# Tuning a two-helix minibinder against a Methanothrix DsrH family protein

Target, the DsrH family protein or possibly one domain of it: MGPVVFLVDSPPYSYERAFGALNAAAVCLPIGSAVALYADGVYLALADQRGHLAGLLYAYPEIDVFAHEPSMAERGLLSCDLLDRVEMLDDLEFVERIKSFRAMVVM

Starting binder, 66 residues: SSEEEKEENKEVIEIAKKLLRKEIKELEKELEKLEKEGDPSDREKIKQIKATIKWFKKAVRQLERQ

Predicted complex (target, then binder):
Amino acid sequence: MGPVVFLVDSPPYSYERAFGALNAAAVCLPIGSAVALYADGVYLALADQRGHLAGLLYAYPEIDVFAHEPSMAERGLLSCDLLDRVEMLDDLEFVERIKSFRAMVVM
Amino acid sequence: SSEEEKEENKEVIEIAKKLLRKEIKELEKELEKLEKEGDPSDREKIKQIKATIKWFKKAVRQLERQ
Repeated sequence: MGPVVFLVDSPPYSYERAFGALNAAAVCLPIGSAVALYADGVYLALADQRGHLAGLLYAYPEIDVFAHEPSMAERGLLSCDLLDRVEMLDDLEFVERIKSFRAMVVM
Repeated sequence: SSEEEKEENKEVIEIAKKLLRKEIKELEKELEKLEKEGDPSDREKIKQIKATIKWFKKAVRQLERQ
């Protein structure tokens, strides 16, 4: 049961936004939470080794992470090395997944 | 049905706000302690705590609008 989704739709140039979204999802784990990657937020799906974002994800296996596949395609990211925790969803799947949550927060 | 869903959504929103507000309070206490001690080795930790508080407050504000 994932009642709250945290949407990241802009690039995390300083990683503060991405770190904030993942930590907010972790704080909300008692009620269930996820992180959705859309538009420029999809850069978080890359297997980036600069920060502790991958470590934070592995520390909280209960946090679902999913990405908007068309946003990835538009940016040429589908051929990149991606975090294995991120589920890729097409337009319809993404919208339906978002609708399955009771609340959405845009980070 | 629809009224039950709306009430359940409100309950989820209130719990999420409570969880985030509790953590904000804890982070503010830690921040105050670290700033009072003034240890230069804590500069990056202080910066990270401030950023986390900022994003949690943004999340709470959005939940309040729902």

The site on the target has a helical face running from E16 to I31, with H52 at one side. Next to it lie the N terminus and a strand, A103 to V106, flanked by R102 and M107. The binder lays both helices across this surface.

Every structure and outcome here is a computational prediction, and none comes from an assay. Mutations always refer to the binder. Each mutant is built on and compared with the incumbent, the best design so far.

## The helical face and the strand

The first mutant is A16W+K47Y+F56Y. A16 grazes target V4, C28 and I31, K47 grazes target E16, and F56 rests on target N23, A24 and V27. It underperforms the starting design in silico by a wide margin, with no reliable binding pose. Tryptophan may be too large for an alanine's space, or the hydroxyl at 56 may be unwelcome, but the mutations cannot be separated.

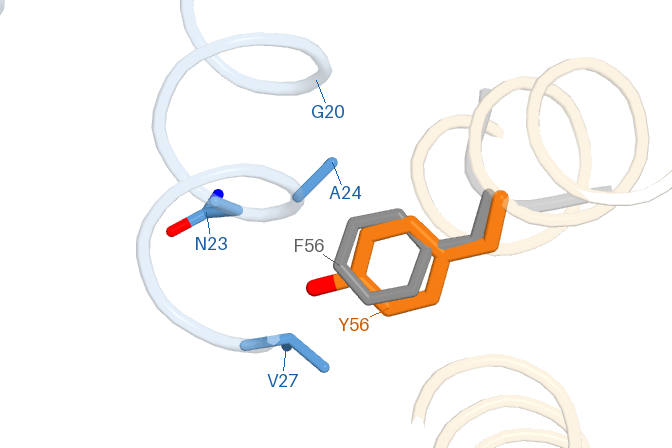
F56Y near target G20, N23, A24 and V27, with the old side chain gray, the new one orange and target residues blue. Each close-up shows one of several predicted models, with close polar atoms joined by dashes; some don't hold up in repeat predictions, and the text doesn't count them.

In E8W+E23N+A59F, the original E8 forms a salt bridge with target R102, E23 lies against target V27, and A59 brushes target F6, V105 and M107. This too underperforms heavily, and its placement is uncertain. Losing the charge pair or crowding position 59 could each be responsible.

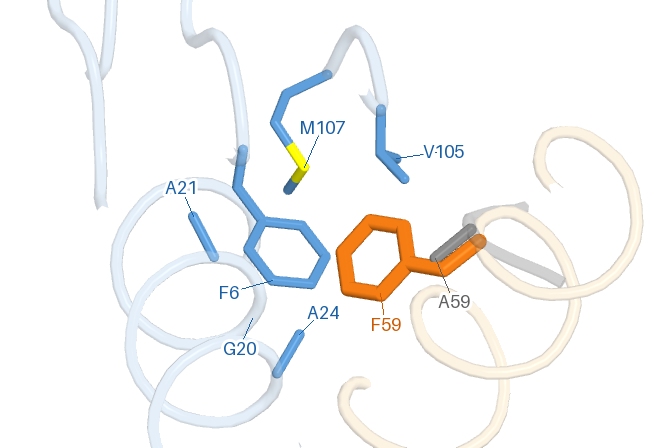
A59F with target F6, G20, A21, A24, V105 and M107.

Q48T+K58M+L63V changes helix 2, where Q48 contacts target F19 and L63 contacts target V105. K58 hydrogen bonds to the backbone of target M107, close to the like-charged R17. The mutant badly underperforms, again without a trustworthy pose. Threonine and valine are shorter and less suited to helices than the residues they replace, which may contribute.

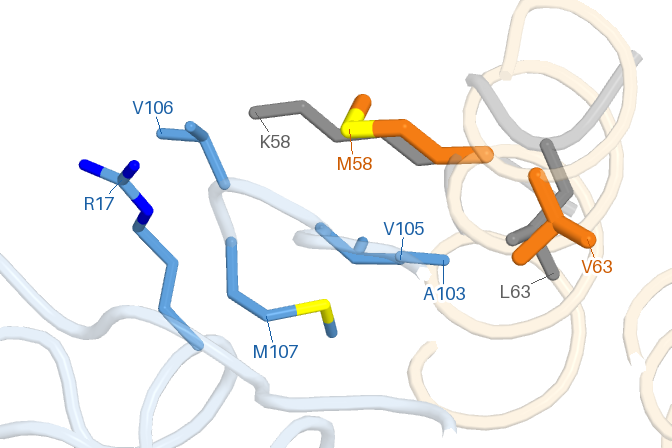
K58M and L63V with target R17, A103 and V105 to M107.

N9F replaces an asparagine that packs against target R102 and hydrogen bonds to it. On its own, it produces a design that underperforms by a large margin. The ring reaches target R102 and A103, but the hydrogen bond is gone. This spot probably prefers a polar group to aromatic bulk.

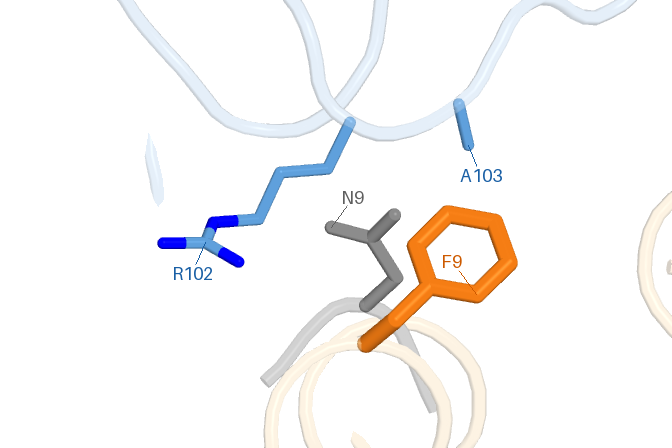
N9F beside target R102 and A103.

## Helix 2 along target E16 and F19

A51I enlarges an alanine that sits against target E16. The mutant outperforms the starting design in silico and becomes the incumbent. I51 keeps that contact, and binder K54 gains a salt bridge to the same glutamate. Isoleucine likely covers more of the glutamate's carbon chain while leaving its charged tip available.

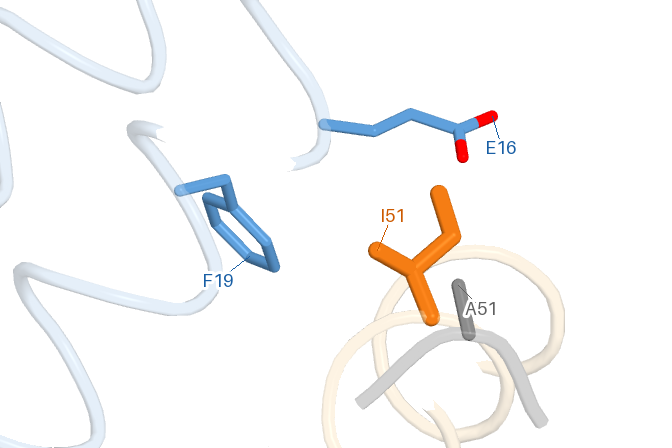
A51I beside target E16 and F19.

Q48L swaps out the glutamine lying on target F19. It outperforms the incumbent and is carried forward. L48 touches target F19 and H52, while binder E44 gains a hydrogen bond to H52 and binder T52 settles against target N23. A nonpolar, helix-friendly side chain plausibly suits these rings better than an amide does.

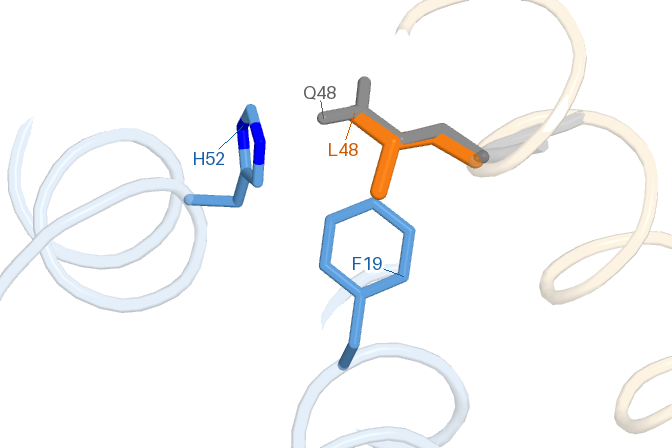
Q48L with target F19 and H52.

W55Q removes a large ring that contacts target E16, R17 and M107 and hydrogen bonds to E16. The result is a tie, so the incumbent stays. Q55 lies against target E16 and G20, and binder T52 loses its contact with target N23. The tryptophan seems less essential than its reach suggests.

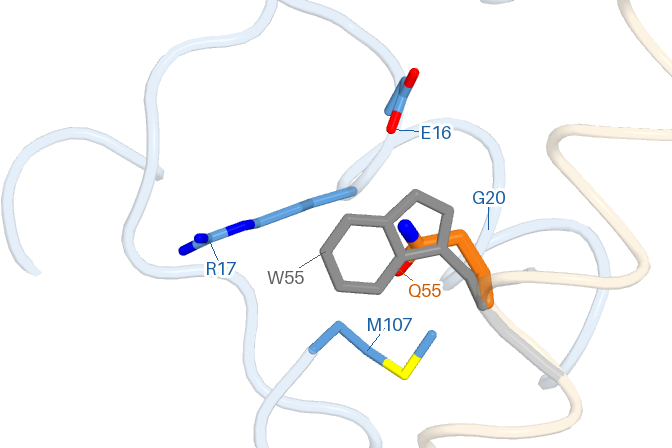
W55Q with target E16, R17, G20 and M107.

## The strand and the rim

E8D+L20V+Q62V shortens three side chains. E8 packs and pairs with target R102, L20 covers target A24, V27 and C28, and Q62 lies along target V105 and V106, hydrogen bonding to the V106 backbone. The combination underperforms severely. D8 retains only the salt bridge, V20 just skims target V27 and C28, and V62 touches target V105 without the hydrogen bond. Lost reach is the likely cause, though no one mutation can be blamed.

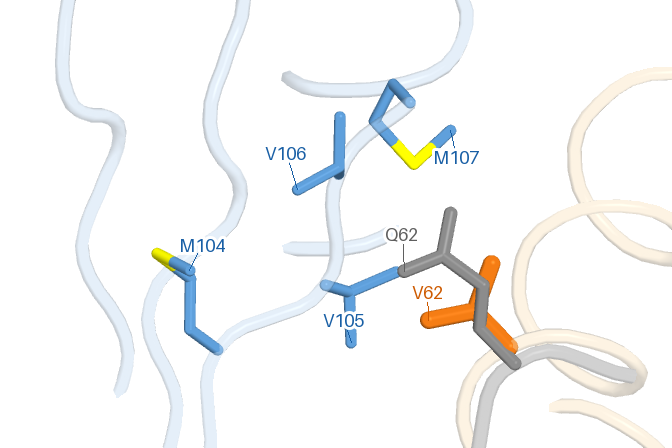
Q62V beside target M104 to M107.

Next is N9Q+E44S+W55Y. In the incumbent, N9 leans on target R102, E44 hydrogen bonds to target H52, and W55 spans target E16, R17 and M107. The mutant comes out about even and is set aside. Q9 hydrogen bonds to the backbone of target R102, S44 hardly reaches target H52, and Y55 covers the tryptophan's patch plus target G20. Gains and losses may cancel, or each change may simply be mild.

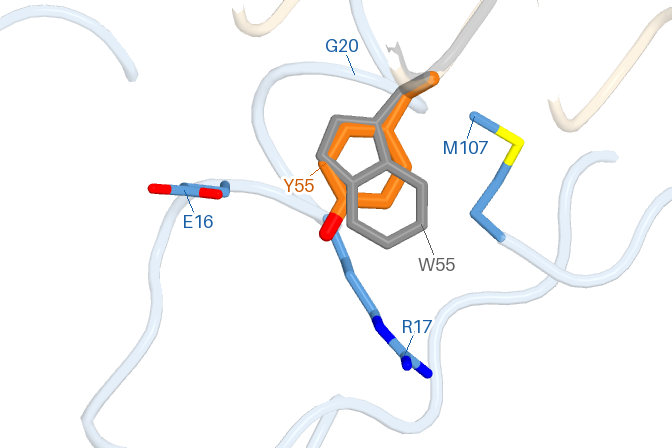
W55Y with target E16, R17, G20 and M107.

R65G alters a residue with no lasting contact with the target. It neither outperforms nor underperforms, and is not kept. Glycine makes no contact either, and binder I13 slips off target A103. Glycine usually weakens a helix, but probably costs little so near the chain's end.

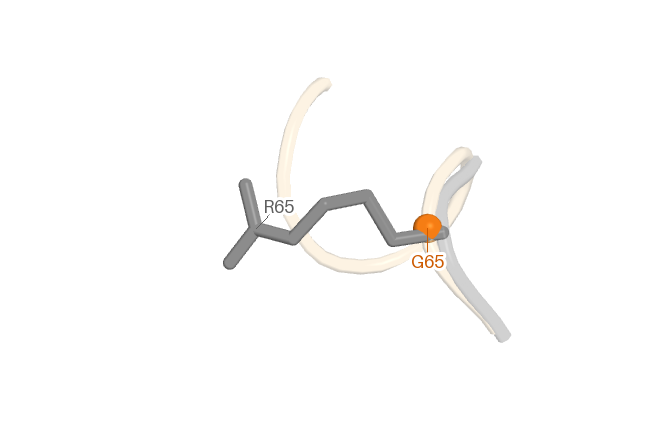
R65G, with no target residue near enough to draw.

In D42N+K45R+Q66Y, only Q66 starts out engaged, through a hydrogen bond to the backbone of target M104. The incumbent holds after another draw. Y66 preserves that bond and adds packing on target A103, positions 42 and 45 remain clear of the target, and binder W55 loses its packing on target E16. An added contact is evidently no guarantee of progress.

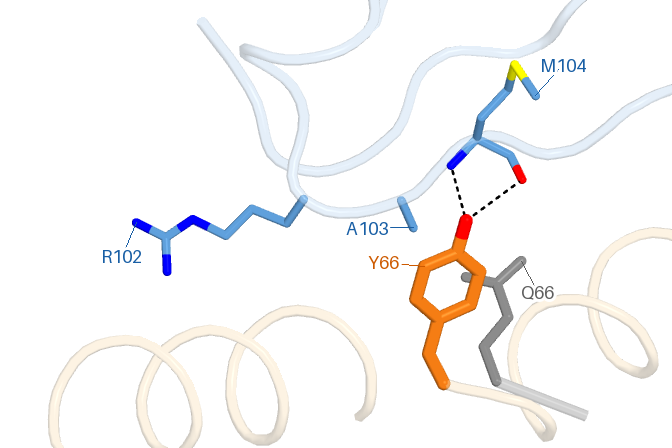
Q66Y beside target R102, A103 and M104.

## Helix 1, from target V27 to the N terminus

I15F+E23R+F56Y changes the residues touching target I31, target V27 and the target's N23/A24/V27 patch, respectively. It underperforms by a long way in silico. Each replacement keeps the same partners, but binder L19 leaves target I31 and binder Q62 loses both packing and hydrogen bonding with target V106. The extra bulk may shift the binder as a whole.

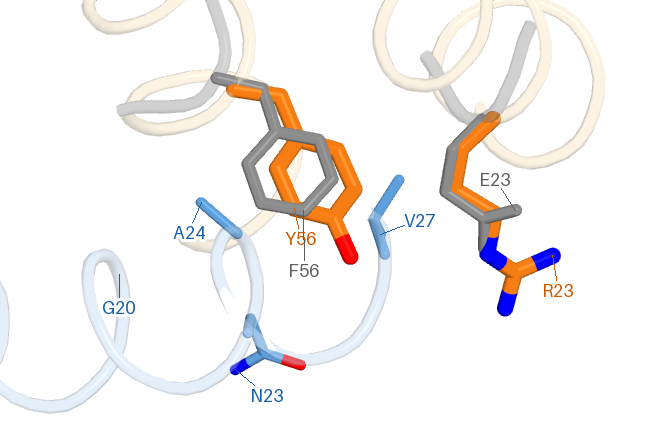
F56Y and E23R with target G20, N23, A24 and V27.

I15A+E23K+E32A revisits I15, on target I31, and E23, on target V27, along with E32, which has no stable contact. This mutant outperforms the incumbent and replaces it. A15 and K23 keep the old partners, A32 stays out of the interface, and binder I13 loses target A103. The contacts do not explain the gain. Alanine's preference for helices or the removal of negative charge might.

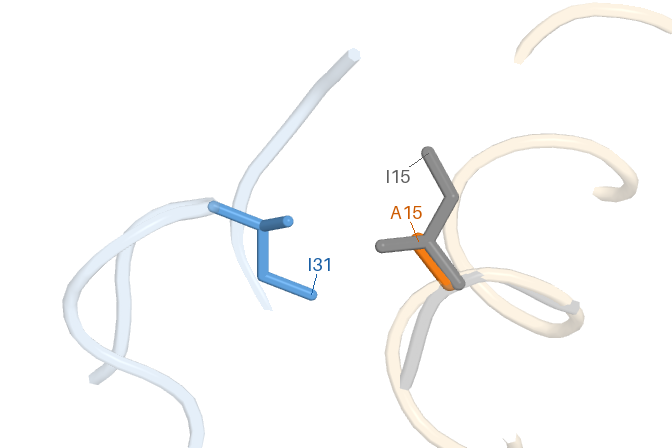
I15A beside target I31.

V12T+P40E+K47Y follows. V12 sits on target P3 and R102, P40 is away from the interface, and K47 only brushes target Y15. The trio outperforms the incumbent, and all three mutations are carried forward. T12 contacts target M1, G2 and R102 and hydrogen bonds to the G2 backbone, Y47 hydrogen bonds to target E16, and E40 stays clear. Binder L19, E44 and I51 gain packing on target C28, H52 and F19, respectively.

Both new hydroxyls find partners, a plausible source of the gain, although neither is tested alone. K47Y also appears in the first mutant, so a poor combination need not rule out its members.

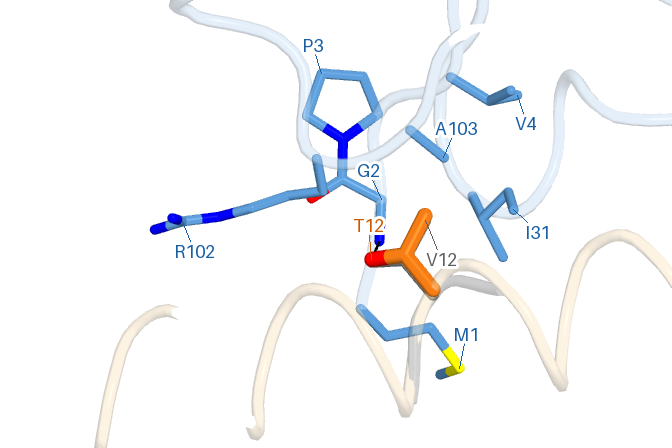
V12T with target M1 to V4, I31, R102 and A103.

## Around target E16, R17 and M1

For K6R+W55N+Q66Y, the starting points are a K6 with no steady partner, W55 on target E16, R17 and M107, and Q66 bonded to the target M104 backbone. The mutant underperforms sharply. N55 hydrogen bonds to the backbone of target E16 and touches G20 and M107, while Y66 behaves as before and R6 stays unengaged. Binder K58 sits near the like-charged target R17, and binder E8 and L19 lose packing on target R102 and C28. Since Q66Y was tolerated earlier, suspicion falls on asparagine, which is short and a poor helix former.

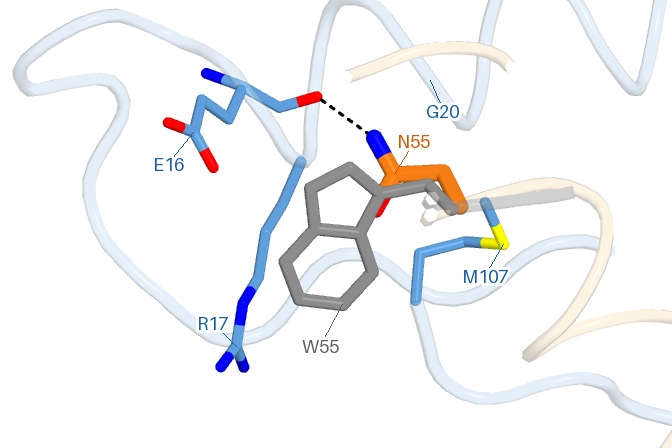
W55N with target E16, R17, G20 and M107.

E11D trims a glutamate that only grazes target M1. Performance is essentially unchanged, and the incumbent remains. D11 is just as peripheral, and new contacts from binder L48 and I51 to target Y15 bring no evident benefit.

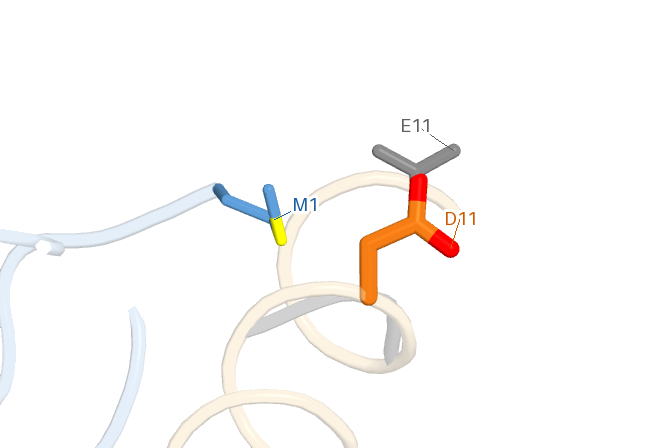
E11D near target M1.

E11L+W55E+F56Y combines that marginal position with W55, on target E16, R17 and M107, and F56, on target N23, A24 and V27. It underperforms in silico, plainly but not drastically. L11 packs against target M1 and Y56 hydrogen bonds to the target N23 backbone. However, E55 puts a negative charge beside target E16, and binder E8 loses its salt bridge with target R102. Repulsion is a reasonable suspect, as is the recurring F56Y.

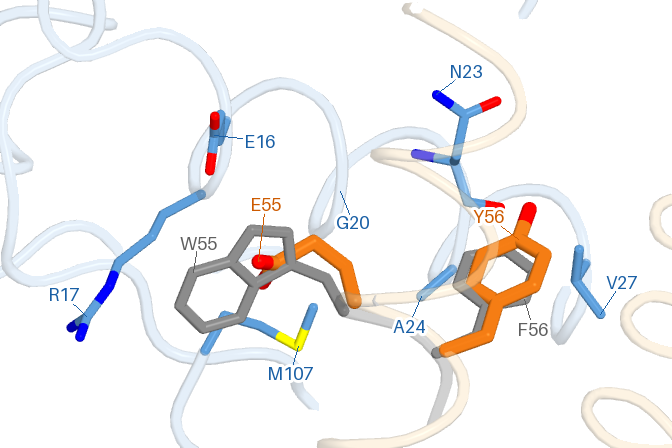
F56Y and W55E with target E16, R17, G20, N23, A24, V27 and M107.

W55Q returns on the current incumbent, whose tryptophan still spans target E16, R17 and M107. The two designs perform about equally, and tryptophan stays. Q55 contacts target E16, R17 and G20, while binder Y47 loses its hydrogen bond to E16. Glutamine apparently has enough length to serve here without adding charge.

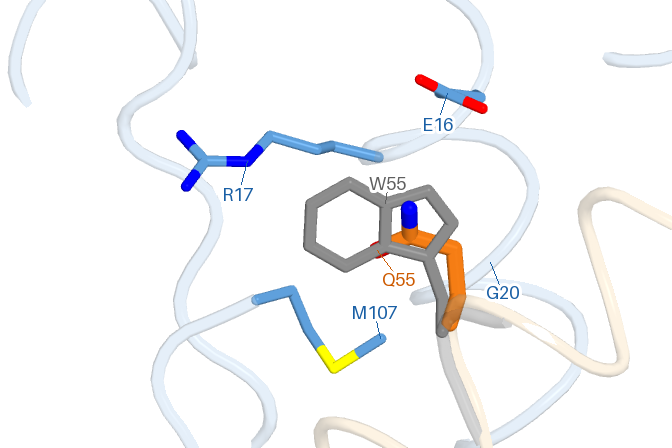
W55Q in the later design, with target E16, R17, G20 and M107.

## The assembled interface

The best design carries V12T+I15A+E23K+E32A+P40E+K47Y+Q48L+A51I. It far outperforms the start in silico, and its interface is predicted with confidence.

Final sequence: SSEEEKEENKETIEAAKKLLRKKIKELEKELAKLEKEGDESDREKIYLIKITIKWFKKAVRQLERQ

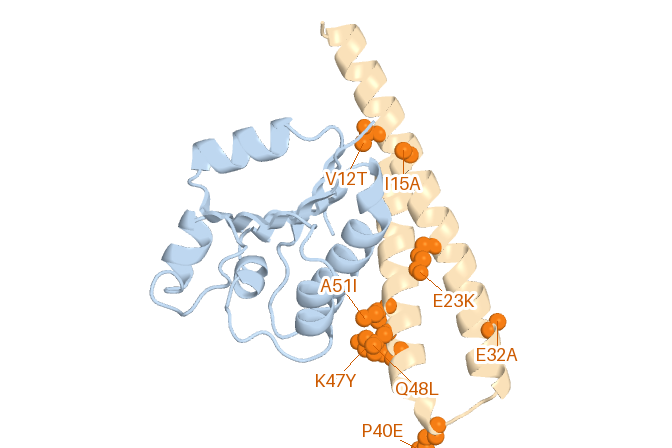
The final complex, with the target pale blue, the binder pale orange and side chains that differ from the start as orange spheres.

## What this target wants

The predictions favor nonpolar packing along the target's helical face. Leucine at binder position 48 and isoleucine at 51, near target F19, H52 and E16, have the clearest support, since each helps alone. Binder L19, L20 and F56 cover the stretch from target N23 to I31. Every mutant containing F56Y underperforms, though that change is never isolated.

Around this core, the predictions favor polar groups with specific partners: binder E8 with target R102, T12 with the G2 backbone, E44 with H52, Y47 and K54 with E16, and Q62 and Q66 with the strand backbone. A15 and K23 belong to a favorable combination, without individual proof. Position 55 accepts tryptophan, glutamine and apparently tyrosine, while 11 and 65 tolerate the single changes tried.

The clearest thing to avoid is phenylalanine at binder position 9. Evidence from combinations also argues against large rings at 15, 16 or 59, shorter side chains at 20, 62 or 63, and asparagine or a negative charge at 55.